Side-chain substitutions in a minibinder against SufE

The site on SufE, an Fe-S cluster assembly protein from Chromatiales, mixes acidic side chains with aromatic and other nonpolar ones. A binder has to cover nonpolar surface while leaving the nearby carboxylates either in water or paired with polar partners. Here a 73-residue minibinder is varied in successive trials, each made from the running best and compared with it. All structures and effects on binding are computed with a model, and none is measured.

Target sequence: MSDPKAAIAELNEEFAFFDDWTDRYQYIIDMGKQLPAFPADKQDDAHKFHGCQSQVWFDYAWDGDRLMLQGTSDATIVKGLIALLFRVYNGQTAEDILATDPELLDTLGLKAHLSANRATGLVGMIQKIRSIAAESGH

Starting binder sequence: MTEKEKKKIEFALDIGENRKKGKRKPGMIVLLNNPKHKKILRKKLIKLIEKNKDKIEPDKLKKLEEIVKILER

Here is the predicted structure of the unmutated complex.
């Protein structure tokens, strides 16, 4: 399991093989198709992430010192963005999450090619994950 | 060869190594399970090899040419 910096570097290498943002956008959507199913009985207001216009459900748990993440969305691209964030943060320690500058994700170029609402939602999800790590004591 | 081109070559070489172990990185699973993505990857790799053929070590060049064939499948 690579740390968050290594995961971001891998994502940049993968994106470098696509000629334009239409292809990268489709790649993100395909990443979302690989997300494990999110339990239907958890798709409720308690697990709803309110920083997005699309319906987003989110849950987490600590497996020892490693943060385990679950999530889904009714919007295909948002589900892909969740999968991308989980490539970076799922199964990571709080120390590694917090040591990784969230601005490294900007090297992927996502914000320049997402709508303002989706870029804001992406930032909100990153901030949520980092706040979970910061408040954990792990 | 640019640093970006060197990184692309190393990523491509990882395809061969990860196949042997039977476990692939998540990004490779997504790339290799979609024929459209495989085609894009193959085209880019061919261009990279053609551009840098004389700058790539012979052993690495042979491995890259094998990977091009794998990506056609």
């Amino acid at each position: 399991m690579s740390d968050p910096k290594a995961a971001i570097a891998e994502l940049n290498e993968e994106f470098a093989f696509f000629d334009d943002w239409t292809d990268r956008y489709q790649y993100i959507i395909d990443m979302g198709k690989q997300l494990p199913a999110f339990p239907a009985d958890k798709q409720d207001d308690a697990h709803k992430f309110h920083g997005c216009q699309s319906q987003v459900w989110f849950d987490y748990a600590w497996d020892g010192d490693r943060l385990m993440l679950q999530g889904t969305s009714d919007a295909t691209i948002v589900k892909g963005l969740i999968a991308l964030l989980f490539r970076v943060y799922n199964g990571q320690t709080a120390e590694d999450i917090l040591a990784t500058d969230p601005e490294l994700l900007d090297t992927l170029g996502l914000k320049a090619h997402l709508s303002a609402n989706r870029a804001t939602g992406l930032v909100g999800m990153i901030q949520k994950i980092r706040s979970i790590a910061a408040e954990s004591g792990h | 060869m640019t640093e970006k081109e060197k990184k692309k070559i190393e990523f491509a070489l990882d395809i061969g190594e990860n196949r042997k172990k039977g476990k692939r990185k998540p990004g490779m699973i997504v790339l290799l399970n979609n024929p459209k993505h495989k085609k894009i990857l193959r085209k880019k790799l061919i261009k990279l090899i053609e551009k840098n053929k004389d700058k790539i070590e012979p052993d690495k060049l042979k491995k890259l040419e094998e990977i091009v064939k794998i990506l056609e499948r």

In trial 1, Phe11Leu+Leu41Gln is predicted to destabilize the complex relative to the starting design. The substitutions remove an aromatic ring from binder helix 1 and put a polar amide in helix 3. Neither design can be placed reliably on the target, so contacts cannot explain the loss.

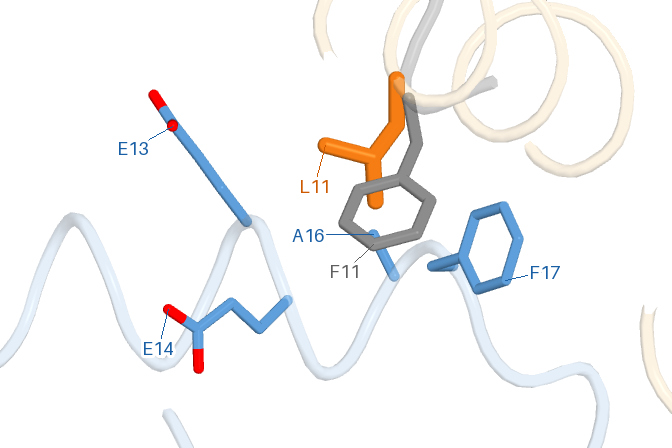
Phe11Leu near target Glu13, Glu14 and Phe17, with the old binder laid onto the new pose, the old side chain gray, the new one orange and target residues blue. Here and below, any dashes link polar atoms that lie close in one sampled model; the text counts only contacts that most of the models share.

Trial 2, Lys8Ser+Ile40Val, leaves predicted affinity about the same. Both side chains become shorter, and position 8 in helix 1 loses its positive charge. The binding geometry remains uncertain, and the starting design is retained.

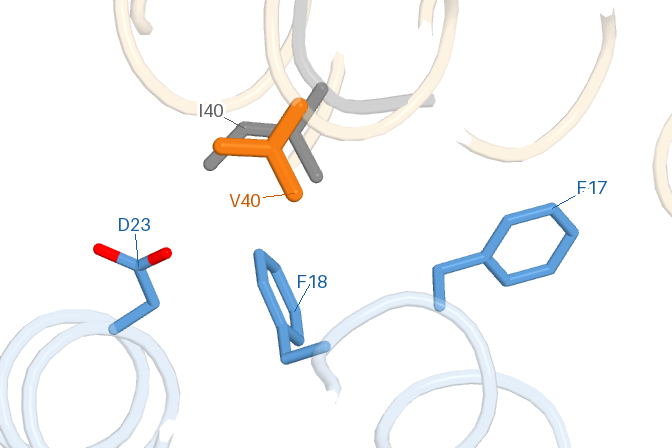
Ile40Val beside target Phe17, Phe18 and Asp23.

With Lys8Glu+Pro26Asp+Gly27Tyr in trial 3, the modelled interaction is essentially unchanged. Reversing a charge in helix 1 while adding an acid and an aromatic ring to helix 2 yields no dependable placement, and none of these substitutions is kept.

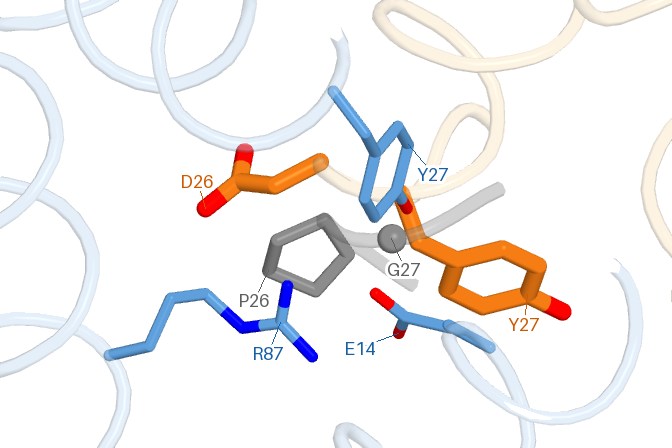
Pro26Asp+Gly27Tyr with target Glu14, Tyr27 and Arg87.

Trial 4 introduces Gly27Glu+Val30Asn, and predicted affinity falls. Helix 2 becomes more polar and more negative, which may suit an acidic site poorly, although there is no reliable structure to support that inference.

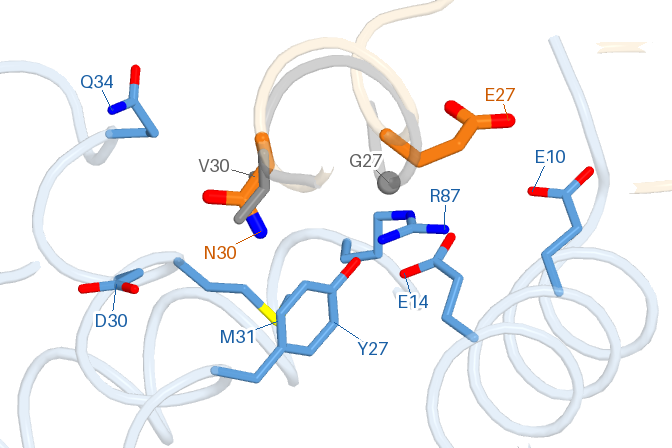
Gly27Glu+Val30Asn near target Glu14, Tyr27, Asp30 and Met31.

In trial 5, Lys8Met+Arg19Tyr is predicted to stabilize the complex greatly. The binder now adopts a well-defined position, with its Met8 lying against target Ala16 and Phe17. A flexible, uncharged methionine plausibly suits this methyl group and aromatic ring better than lysine does. Binder Tyr19, also in helix 1, makes no consistent contact with the target, but an indirect contribution cannot be excluded. Both substitutions enter the running best.

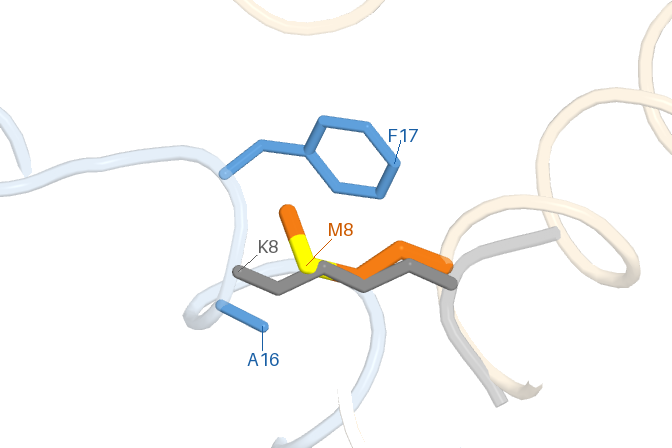
Lys8Met beside target Ala16 and Phe17.

The variant in trial 6, Phe11Ile+Ile40Phe, is expected to be a much weaker binder. In the running best, Phe11 rests against target Glu13, Glu14 and Phe17, while Ile40 in helix 3 meets target Phe18 and Asp23. The variant has no trustworthy placement. Removing a ring may leave a gap at one position while adding one crowds the other.

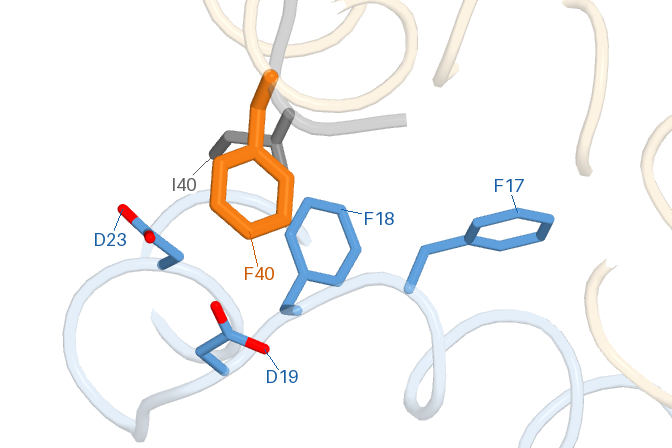
Ile40Phe among target Phe17, Phe18, Asp19 and Asp23.

Trial 7 combines Met8Gln+Phe11Leu+His37Phe, and the modelled interaction gets weaker. Binder Gln8 still touches target Phe17 and forms a hydrogen bond to the backbone of target Ala16, while binder Leu11 keeps the neighbours that phenylalanine had. In helix 3, Phe37 retains the histidine's packing against target Phe18, Gln26 and Tyr27 but cannot reproduce its hydrogen bond to target Asp30. Leaving that carboxylate against a nonpolar ring is one likely cost.

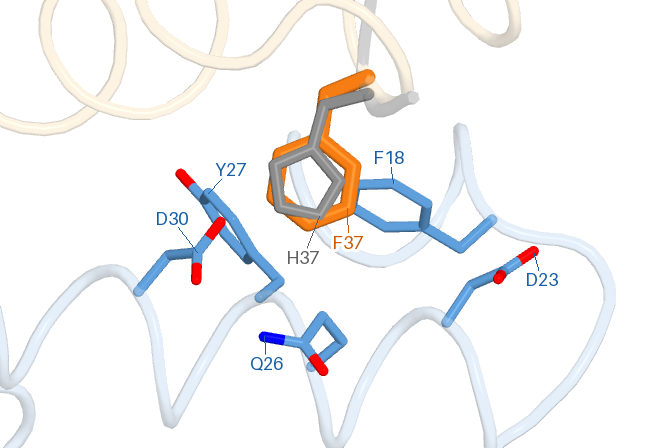
His37Phe with target Phe18, Gln26, Tyr27 and Asp30.

With Val30Glu+Leu31Phe+Lys36Glu in trial 8, predicted affinity falls sharply. Before the change, binder Val30 sits against target Tyr27, Asp30 and Met31, binder Leu31 meets target Phe18 and Tyr27, and binder Lys36 grazes target Asp23. Afterwards the binding geometry is uncertain. Both new glutamates replace residues close to target aspartates, so charge repulsion is a reasonable explanation, and the bulkier ring at position 31 may add strain.

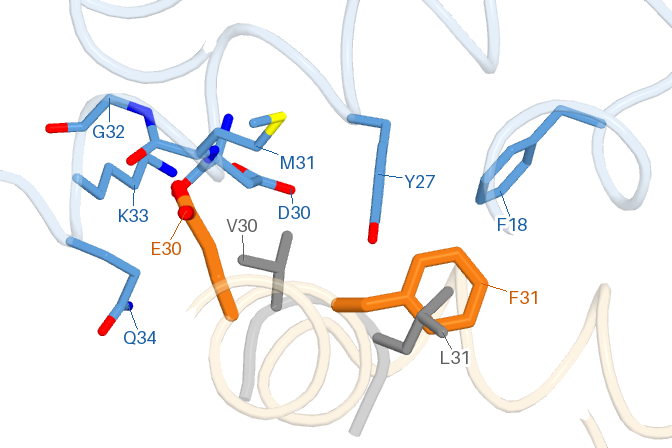
Val30Glu+Leu31Phe, with the variant laid onto the earlier design's pose, near target Phe18, Tyr27, Asp30 and Met31.

Trial 9, Phe11Ile+Val30Trp, is predicted to destabilize the complex. The variant cannot be positioned with confidence, so its contacts are unknown. Tryptophan may be too large for the space that valine occupies beside target Tyr27, Asp30 and Met31, but loss of the binder's Phe11 ring could equally be responsible.

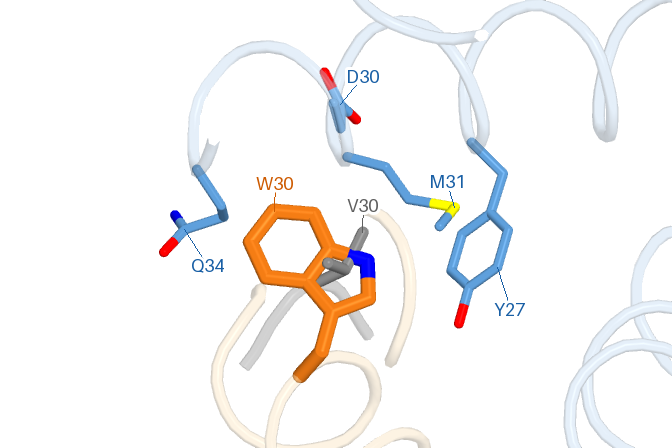
Val30Trp beside target Tyr27, Asp30, Met31 and Gln34.

In trial 10, Ala12Met+Gly27Gln makes the modelled interaction stronger. Binder Ala12 has no persistent target contact, whereas the longer Met12 reaches target Phe17. In helix 2, Gly27 only brushes target Glu14, Tyr27 and Arg87, while its replacement settles against that glutamate. The added reach apparently outweighs two contacts lost elsewhere, binder Met8 with target Ala16 and binder Phe11 with target Glu13. Both substitutions are carried forward, their separate contributions unresolved.

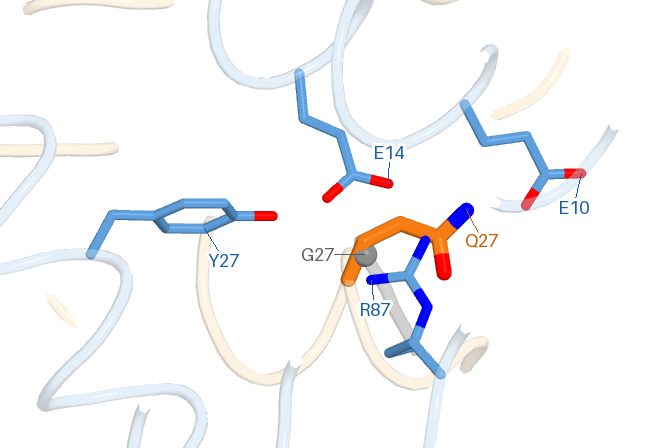
Gly27Gln among target Glu10, Glu14, Tyr27 and Arg87.

Trial 11 applies Gln27Gly+Leu31Met, and predicted affinity falls. Binder position 27 returns to glancing contacts and gives up its packing against target Glu14. Binder Met31 keeps the leucine's contacts with target Phe18 and Tyr27 and also reaches Glu14. Loss of the glutamine seems the likelier cause, although the pair does not isolate it.

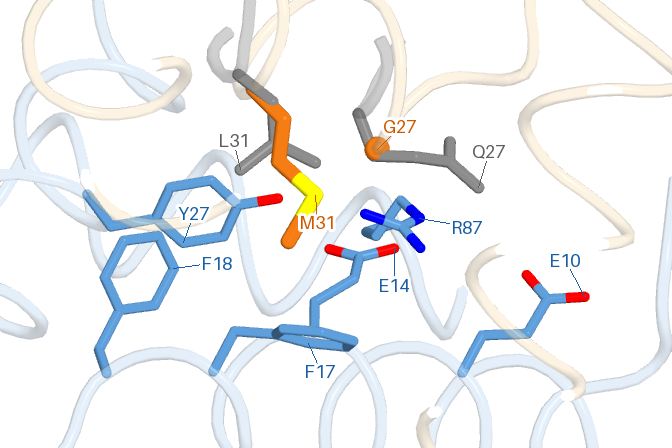
Gln27Gly+Leu31Met near target Glu14, Phe18, Tyr27 and Arg87.

Met8Leu+Gln27Ile+Leu41Tyr, in trial 12, is expected to give a far weaker binder. Locally the contacts grow: Leu8 touches target Ala16 as well as Phe17, and Ile27 touches target Tyr27 as well as Glu14. Binder Tyr41 keeps the leucine's contact with target Phe17, adds Phe18 and hydrogen-bonds to the Glu14 backbone.

Elsewhere, binder Phe11 trades target Phe17 for Glu13, and binder Leu31 loses target Phe18 and Tyr27. A new salt bridge from binder Lys25 to target Glu10 and new packing of binder Asn34 against target Asp30 do not make up the difference. The interface appears to shift at the expense of existing contacts with the target's aromatic rings.

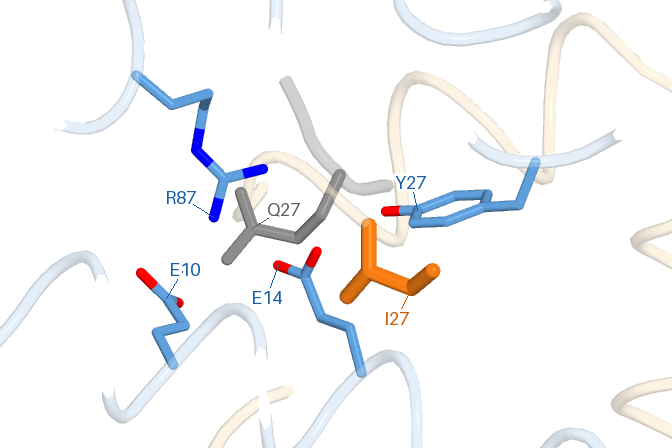
Gln27Ile with target Glu10, Glu14, Tyr27 and Arg87.

Trial 13 introduces Lys7Arg+Ile15Phe+Leu31Met, and predicted affinity rises substantially. In helix 1, Arg7 just reaches target Glu13, where lysine had no lasting contact, and position 15 has no steady target partner before or after. Binder Met31 lies against target Glu14 and Tyr27, whereas leucine met Phe18 and Tyr27. These modest differences do not explain so large a gain, and Leu31Met also occurs in the unfavorable trial 11. All three substitutions join the running best.

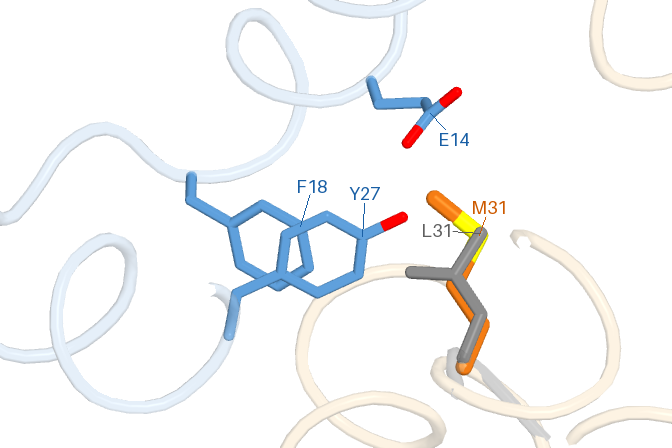
Leu31Met beside target Glu14, Phe18 and Tyr27.

In trial 14, Met31Ile+Lys36Arg has little effect on predicted affinity. Binder Ile31 loses target Glu14 and only skims Tyr27, while binder Arg36 preserves the lysine's salt bridge to target Asp23. Either cation seems to serve, and the methionine's close packing may be dispensable, unless the two effects cancel. The running best is unchanged.

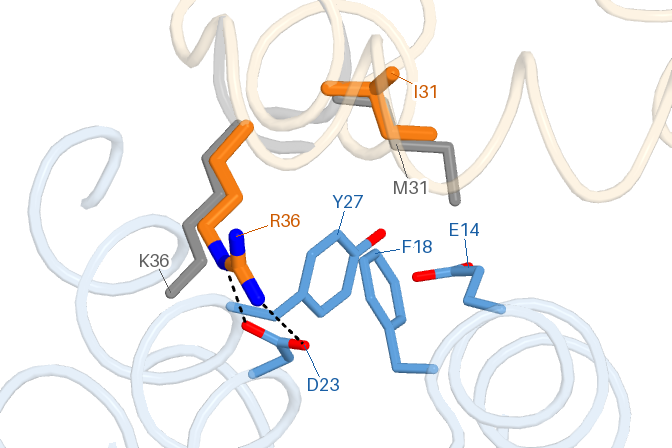
Met31Ile+Lys36Arg with target Glu14, Phe18, Asp23 and Tyr27.

With Arg7Asn+His37Arg in trial 15, the modelled interaction gets weaker. Binder position 7 stays in marginal contact with target Glu13 but loses its charge. Binder Arg37 still lies against target Phe18 and Tyr27, and it forms a salt bridge with Asp30 and a hydrogen bond to the Gln26 backbone. A compact histidine ring may fit this partly aromatic setting better despite those new bonds, or the charge at position 7 may matter.

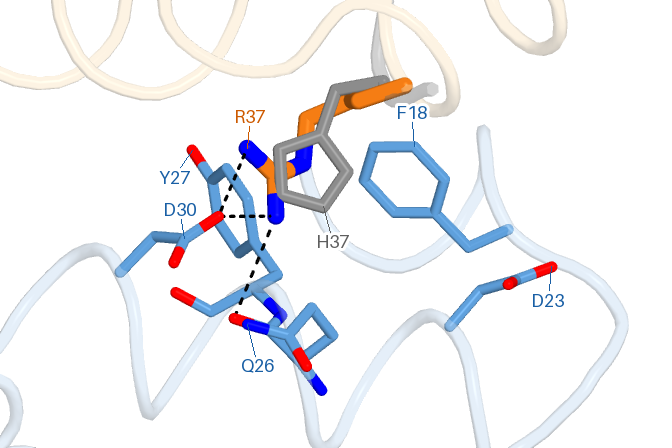
His37Arg among target Phe18, Gln26, Tyr27 and Asp30.

Trial 16, Phe11Tyr+Asn34Ser, is predicted to destabilize the complex severely. Binder Tyr11 keeps the ring's contacts with target Glu14 and Phe17 and adds a hydrogen bond to that glutamate, while binder Gln27 gains contact with target Arg87. In the binder loop, however, the shorter Ser34 loses the asparagine's hydrogen bond to target Asp30 and scarcely reaches it. That loss is a plausible cause, as is the cost of removing water from the tyrosine hydroxyl.

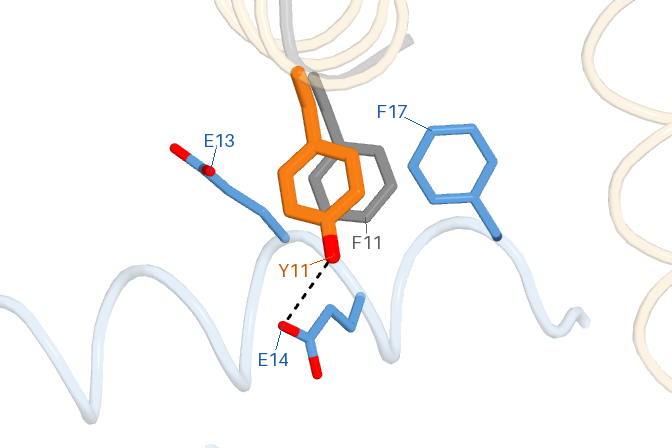
Phe11Tyr beside target Glu13, Glu14 and Phe17.

In trial 17, Met12Leu+Met31Arg makes the modelled interaction much weaker. Binder Leu12 touches target Phe17 as methionine does. Binder Arg31 stays against target Tyr27 but exchanges packing with Glu14 for a hydrogen bond to its backbone. Placing a charge beside aromatic surface without a salt bridge may be costly, although a poorer fit of the branched Leu12 is also possible.

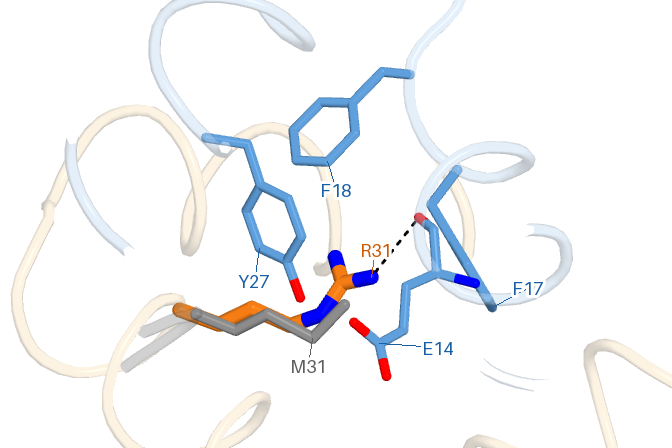
Met31Arg near target Glu14, Phe17, Phe18 and Tyr27.

The best design overall is that of trial 13, which carries Lys7Arg+Lys8Met+Ala12Met+Ile15Phe+Arg19Tyr+Gly27Gln+Leu31Met. It is expected to be a much stronger binder than the starting design, and its interface is predicted with confidence.

Final binder sequence: MTEKEKRMIEFMLDFGENYKKGKRKPQMIVMLNNPKHKKILRKKLIKLIEKNKDKIEPDKLKKLEEIVKILER

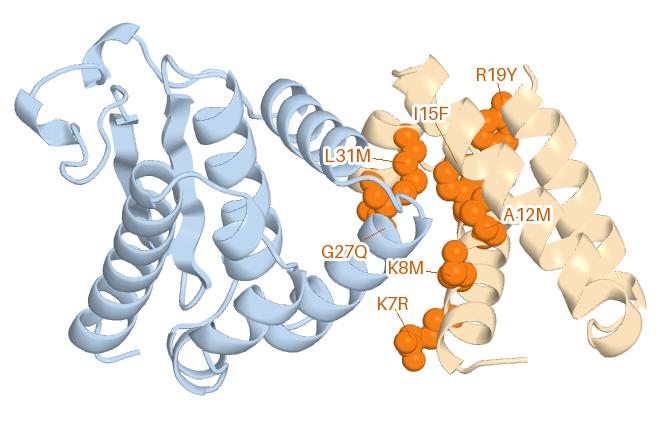
The whole final complex, with the target pale blue, the binder pale orange and side chains that differ from the start as orange spheres.

The predictions favor a binder that covers the target's aromatic rings with largely nonpolar side chains. Target Phe17 is surrounded by binder Met8, Phe11 and Met12 from helix 1 and Leu41 and Lys44 from helix 3. Target Phe18 meets binder His37 and Ile40, and target Tyr27 meets binder Val30, Met31 and His37. The favored pattern has flexible nonpolar residues at binder positions 8 and 12, phenylalanine at 11, a small nonpolar residue at 30, methionine or possibly isoleucine at 31, and aliphatic residues at 40 and 41.

Around this core, the predictions favor polar partners for the target's acids. Binder Asn34 and His37 hydrogen-bond to target Asp30, binder Lys36 and Lys44 form salt bridges with target Asp23 and Asp19 respectively, and binder Gln27 lies against target Glu14. Arginine also appears acceptable at position 36.

Every variant that replaces binder Phe11, Val30, Asn34 or His37 has lower predicted affinity. Other changes to avoid in the binder are acids at 30 and 36, aromatic rings at 31, 40 or 41, and arginine at 31. Because all substitutions come in combination, these preferences remain inferences. Across the trials, the predictions favor preserving the aromatic packing and the hydrogen bonds to target Asp30 over gaining new polar bonds at their expense.